A minibinder against a jacalin-type lectin domain

A surface that mixes carboxylates, aromatic rings and exposed backbone poses a chemical problem: a binder must cover the rings while replacing the water it strips from the polar groups. The target here, a jacalin-type lectin domain-containing protein from Laurasiatheria, presented such a surface to a 63-residue helical minibinder. All structures and binding outcomes were computed from modelled interfaces, not measured.

Target sequence: MLPWLTVALLWSPTCWAQQVYGPGGGTYFSTSRDFQNDITGIRVFIGPLGLIKSIQVRFGSSWSEKYGAPGGTPQEFLLQPGEYITRVDGSYKIFLRHLVIYTSYGHDATFGENGGRSFSAFPDGSEKVLTGVFGQHKPLGISSIGFDWDYPIVDP

Starting binder sequence: MNYAALSPAERARWVRIYRRVLRMIARFFREWADHPDVEHRARYFRYLRDRRAVVRRKLRLAQ

In the starting model, arginines on the binder's first helix lay against the target's Asp38, Asp150 and nearby loop backbone, while the second helix followed target residues Tyr28 to Phe35. Each variant carried substitutions in the binder and was compared with the baseline, the best design up to that point.

Our calculations indicated that Glu31Val with Leu48Ile disfavored complex formation. Near the end of the first helix, Glu31 had hydrogen-bonded to the target's Gln18; valine instead touched the target's Tyr28. On the second helix, Ile48 reached the target's Phe35. The binder shifted and its Trp32 also left Gln18, losses that the new nonpolar contacts apparently did not offset.

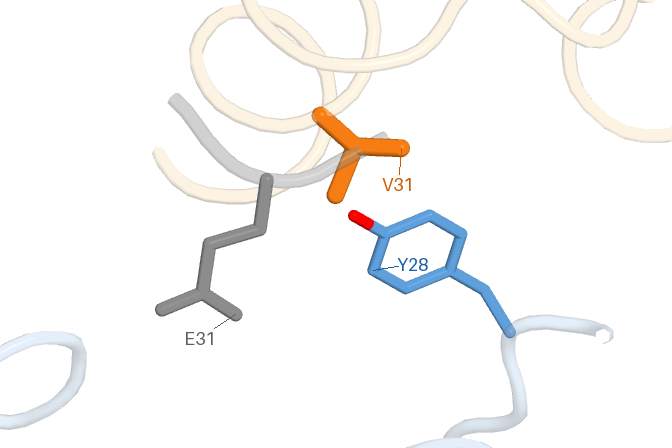
Glu31Val beside target Tyr28, with the old side chain gray, the new one orange and target residues blue. Throughout, dashed lines are the polar contacts of just the one model drawn; only those that persist from model to model count as bonds in the text.

The next variant combined Arg13Met and Leu48Glu, and the predicted outcome was a large decline in binding, with no reliable pose. Arg13 had hydrogen-bonded to the backbone of target Gln36, which methionine's side chain cannot do. Leu48 had no steady target contact, but a charge there may also have contributed.

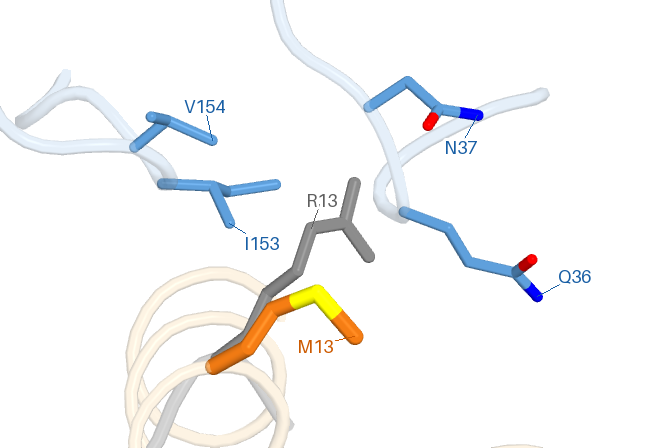
Arg13Met, overlaid on the baseline pose near target Gln36, Asn37 and Ile153.

With Ile17Leu and Leu48Met, the modelled complex seemed more loosely bound, and the binder's placement became uncertain. Ile17 had rested against the target's Gln36 and Ile153. Both substitutions preserved nonpolar character, so shape may have mattered, although the contacts did not establish a cause.

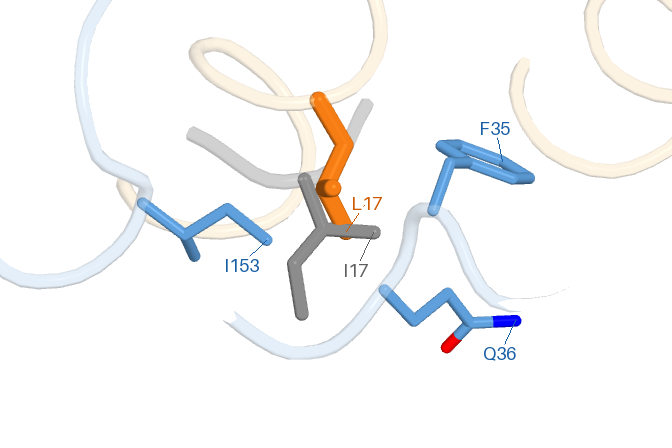
Ile17Leu with target Phe35, Gln36 and Ile153.

Arg13Tyr with Arg41Lys was calculated to strongly disfavor complex formation, and no dependable pose emerged. Arg41 had no steady target contact, whereas Arg13 had bonded to the backbone of target Gln36 and lain against Ile153. Losing that flexible hydrogen-bond donor was the likelier, though unisolated, cause.

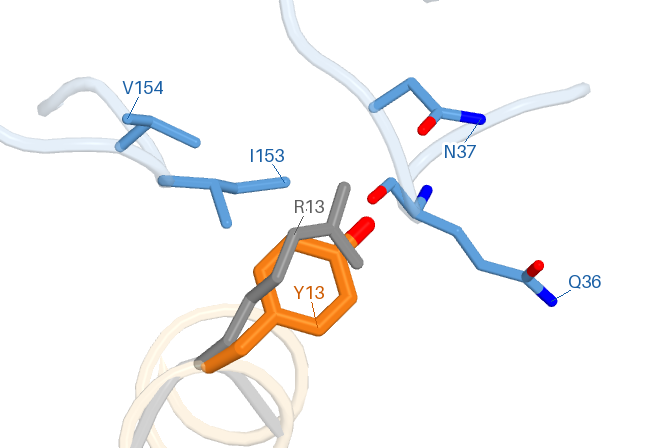
Arg13Tyr, overlaid on the baseline pose near target Gln36, Asn37 and Ile153.

His40Arg was then made alone, and predicted binding declined. On the second helix, histidine had touched the target's Tyr28 and Phe29, while arginine kept only Tyr28. The binder's Tyr44 and Tyr47 also lost contact with target Ser32, suggesting that the helix sat less well in this setting.

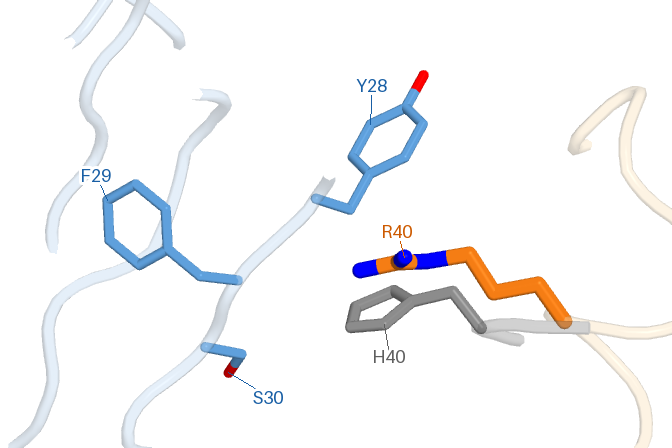
His40Arg with target Tyr28, Phe29 and Ser30.

With Arg23Lys and Glu31Thr, the complex seemed more loosely bound in the calculations and had no well-defined pose. Arg23 had formed a salt bridge with target Asp150 and lain against Tyr151. Lysine retains the charge but lacks the flat guanidinium group, and threonine may have been too short to replace Glu31's bond to target Gln18.

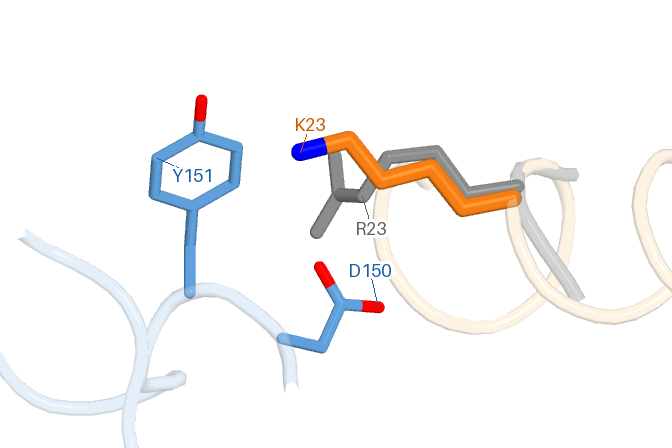
Arg23Lys, overlaid on the baseline pose near target Asp150 and Tyr151.

Our calculations indicated that Arg20His with Arg51Glu strongly disfavored complex formation, leaving the pose unresolved. Arg20, midway along the first helix, had paired with the target's Asp38 and hydrogen-bonded to the backbone of Asn37 and Tyr151. A shorter, mostly neutral histidine could hardly do the same. Arg51 had no steady target contact, but its charge reversal could not be discounted.

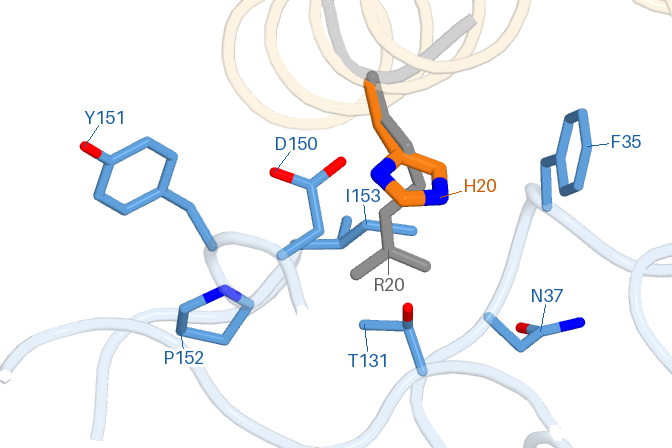
Arg20His, overlaid on the baseline pose near target Asn37, Asp150 and Tyr151.

Glu31Tyr and His35Asn were introduced together, and the predicted outcome was an improvement. In a shifted pose, Tyr31 gave up glutamate's bond to target Gln18 and nestled against the target's Val20, Tyr28 and Phe134, a nonpolar patch plausibly suited to a ring. Asn35, in the binder's loop, touched target Tyr28 as histidine had. This variant became the baseline.

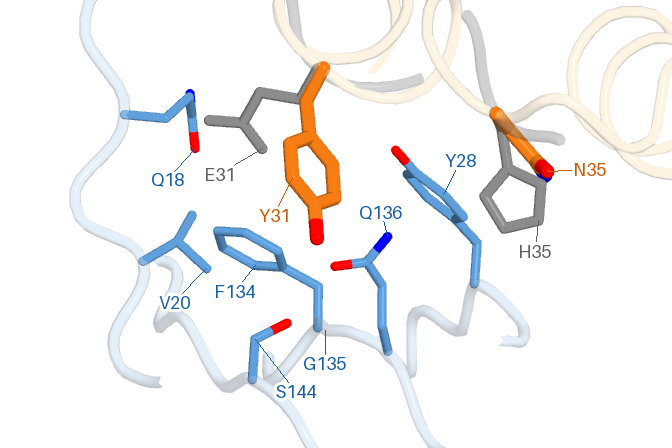
Glu31Tyr and His35Asn with target residues including Val20, Tyr28 and Phe134.

With Arg51Tyr, the modelled complex seemed more tightly bound. In the new baseline, Arg51 on the second helix had come to lie against the target's Phe35. Tyrosine kept that contact and added a hydrogen bond to target Gln36, so a ring bearing a hydroxyl appeared to suit both neighbors. The substitution was carried forward.

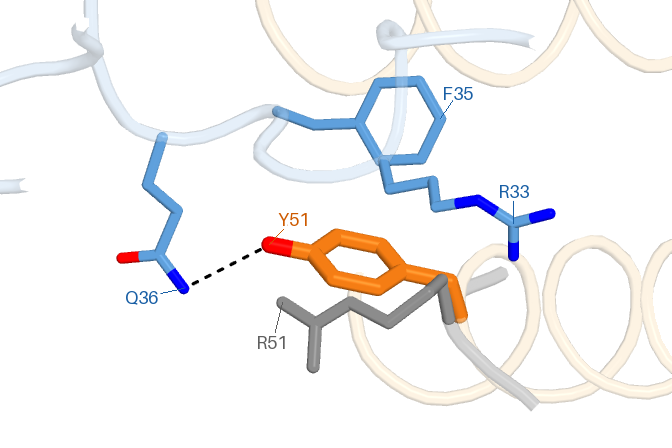
Arg51Tyr with target Arg33, Phe35 and Gln36.

The reversion Tyr31Glu was calculated to strongly disfavor complex formation. Tyrosine had covered the target's Val20, Tyr28 and Phe134 and hydrogen-bonded to Gln136, whereas glutamate held no steady contact. The binder's Arg19 also lost its salt bridge to target Asp150. This single substitution isolated the value of Tyr31.

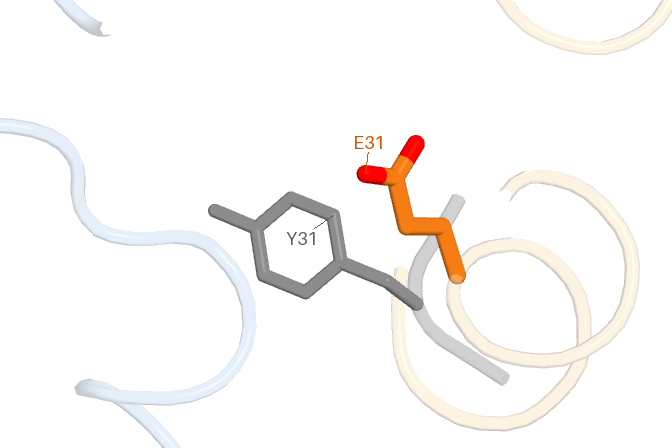
Tyr31Glu, with no target residue close enough to be drawn.

Arg16Phe was next combined with Arg27Ala; predicted binding fell sharply, and the binder could not be placed reliably. These first-helix arginines had formed salt bridges with the target's Asp155 and Asp148, respectively, besides hydrogen bonds nearby. Nonpolar replacements probably left those carboxylates without partners, though the two effects were not separated.

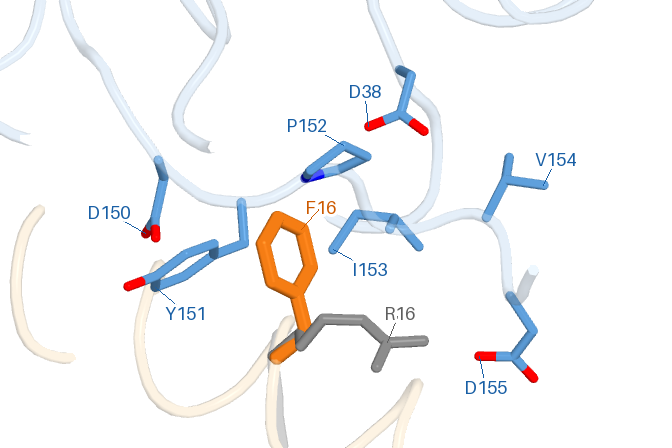
Arg16Phe, overlaid on the baseline pose near target Pro152, Ile153 and Asp155.

With Met24Thr and Phe28His, both on the first helix, the modelled complex seemed more tightly bound. Met24 had touched the target's Ser32, Phe35 and Asp148; threonine kept only Phe35, and neither residue at binder position 28 made steady contact. These contacts did not explain the gain, although the binder's Tyr31 newly reached target Gly135 and hydrogen-bonded to Ser144. Both substitutions entered the baseline.

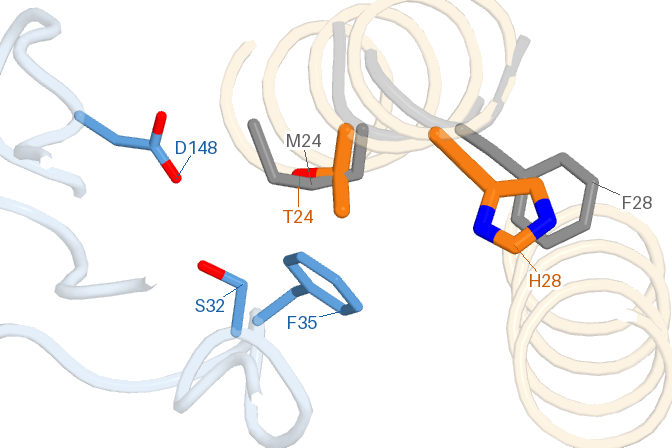
Met24Thr and Phe28His with target Ser32, Phe35 and Asp148.

Our calculations indicated that Arg20Met strongly disfavored complex formation. Methionine still lay against the target's Phe35 and Ile153, but the salt bridge to Asp38 and the bond to the Tyr151 backbone disappeared. A long nonpolar chain thus seemed insufficient, pointing to arginine's charged, hydrogen-bonding tip as the important part.

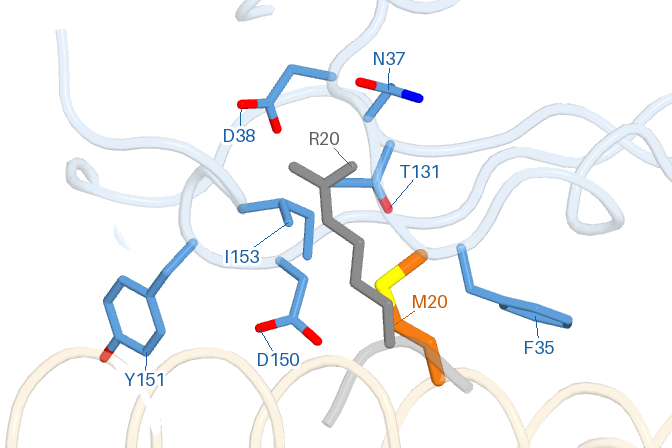
Arg20Met with target residues including Phe35, Asp38, Tyr151 and Ile153.

His28Tyr and His40Arg were made together, and predicted binding improved. Where His28 had no steady contact, tyrosine reached the target's Ser30 and Phe134 and hydrogen-bonded to Asp148. His40 had only grazed the target, whereas arginine bonded to the backbone of target Gly26. His40Arg had been unfavorable alone in an earlier baseline, so either the tyrosine outweighed it or the shifted pose suited it better. The pair was carried forward.

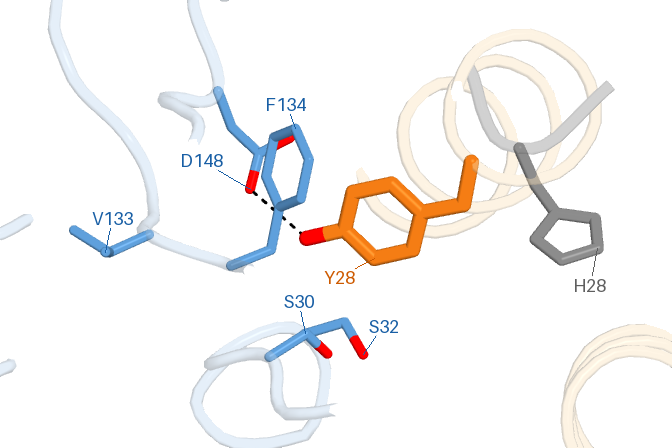
His28Tyr with target residues including Ser30, Phe134 and Asp148.

With Ile17Arg and Tyr47Phe, the modelled complex seemed more loosely bound. Arg17 gained a bond to the backbone of target Gln36 but lost isoleucine's contact with Phe35, and the binder's Arg13 lost its bonds to target Gln36 and Asn37 as the pose shifted. The arginines may have competed for the same loop. Phe47 still touched target Arg33 but lacked the hydroxyl that had bonded to it.

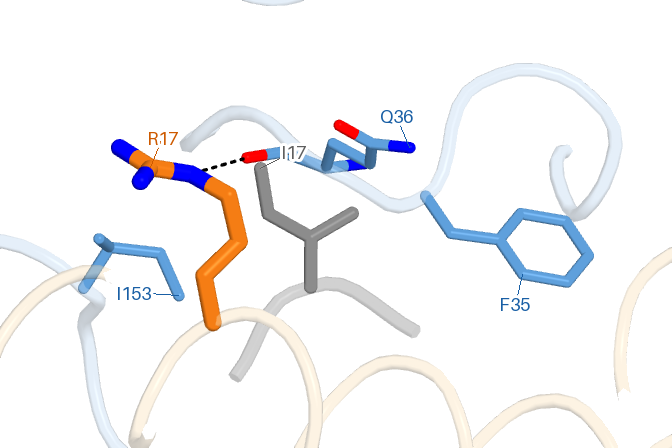
Ile17Arg with target Phe35, Gln36 and Ile153.

Tyr31Leu with Tyr51Gly was calculated to strongly disfavor complex formation. Leu31 kept the target's Phe134 but lost Gln19, and Gly51 gave up tyrosine's contacts with target Ser32 and Arg33. The binder shifted, and its Trp32 left target Val20, Phe134 and Gly135. Removing either ring could have contributed, as could glycine's tendency to destabilize helices.

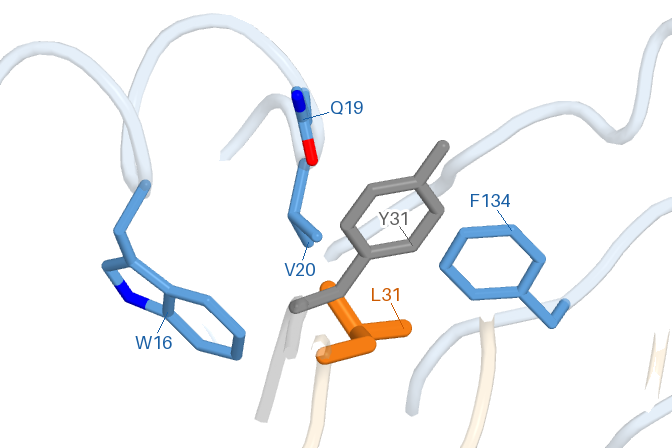
Tyr31Leu with target Trp16, Gln19, Val20 and Phe134.

Arg23His was paired with Tyr31Asn, and the predicted outcome was a large decline. His23 reduced the salt bridge with target Asp150 to a hydrogen bond, while Asn31 only brushed the target surface around Phe134. In the shifted pose, the binder's Tyr28 also left Phe134, suggesting that the variant lost both charge pairing and aromatic cover.

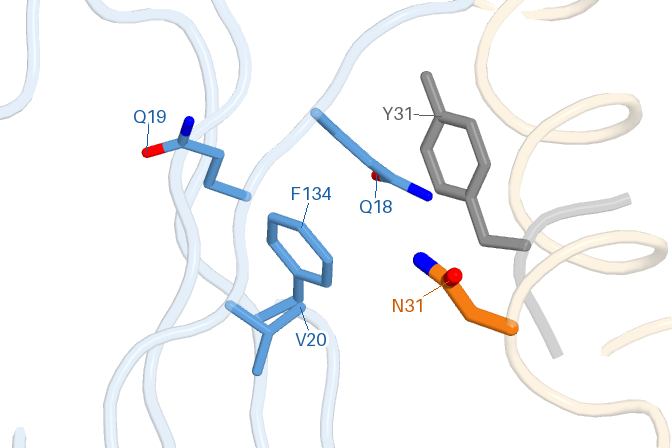
Tyr31Asn with target Gln18, Gln19, Val20 and Phe134.

With Arg13Met and Arg20Gln, the complex seemed far more loosely bound in the calculations, and no trustworthy pose was found. Both arginines had hydrogen-bonded to the target loop around Asn37. Glutamine can donate hydrogen bonds, but it lacks the reach and charge with which Arg20 had engaged target Asp38.

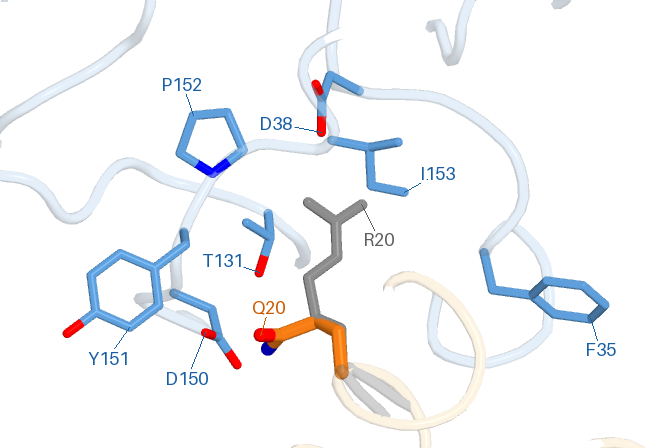
Arg20Gln, overlaid on the baseline pose near target Asp38, Asp150 and Tyr151.

Our calculations indicated that Arg20Glu with Tyr44Phe strongly disfavored complex formation, again without a reliable pose. Glutamate would put a negative charge near the target's Asp38 and Asp150, probably replacing attraction with repulsion. Phe44 retained the ring that had touched target Tyr28, making it the less likely cause.

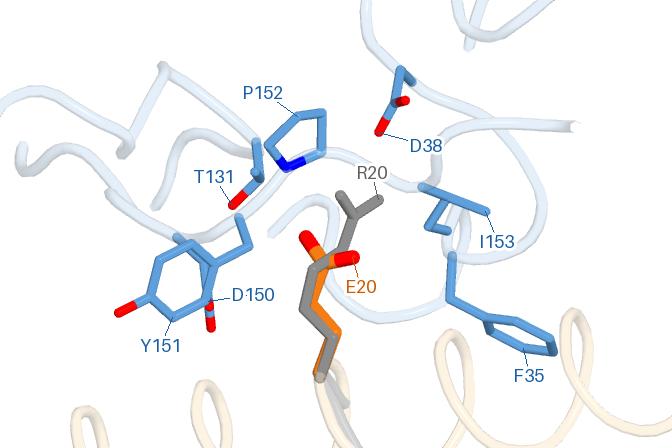
Arg20Glu, overlaid on the baseline pose near target Asp38, Asp150 and Tyr151.

The best design was the baseline established by His28Tyr and His40Arg. It differed from the start by Met24Thr, Phe28Tyr, Glu31Tyr, His35Asn, His40Arg and Arg51Tyr, and was predicted to bind far better, through a confidently modelled interface.

Final binder sequence: MNYAALSPAERARWVRIYRRVLRTIARYFRYWADNPDVERRARYFRYLRDYRAVVRRKLRLAQ

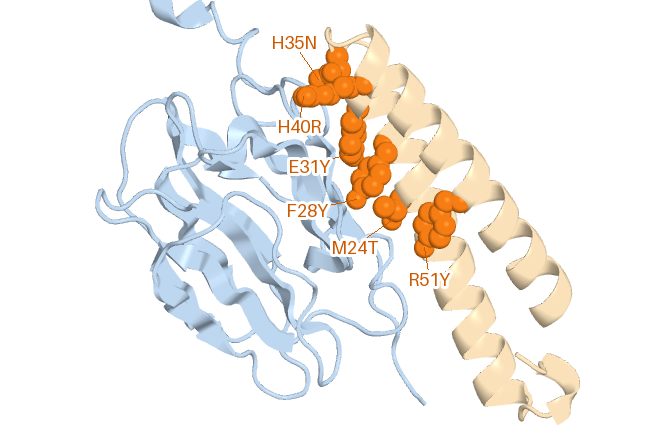
The final complex, with the target pale blue, the binder pale orange and side chains that differ from the start as orange spheres.

Overall, the predictions favored a binder that met the target's acidic groups and loop backbone with arginines. Binder Arg20, paired with target Asp38, had the clearest support, since every variant replacing it fared far worse. Arg13 at the target's Gln36 and Asn37, and Arg23 and Arg27 at its Asp150 and Asp148, also appeared worth keeping, as did Arg16 and the nonpolar Ile17, although these were changed only in pairs.

The predictions also favored large aromatic side chains around the target's Phe134, above all binder Tyr31, accompanied by Tyr28 and Trp32. On the second helix, they favored tyrosine at position 51 and, less certainly, 47, where ring and hydroxyl could engage the target loop around Arg33. The substitutions to avoid were neutral or acidic replacements for the interface arginines of the first helix, and smaller, nonaromatic side chains at binder position 31.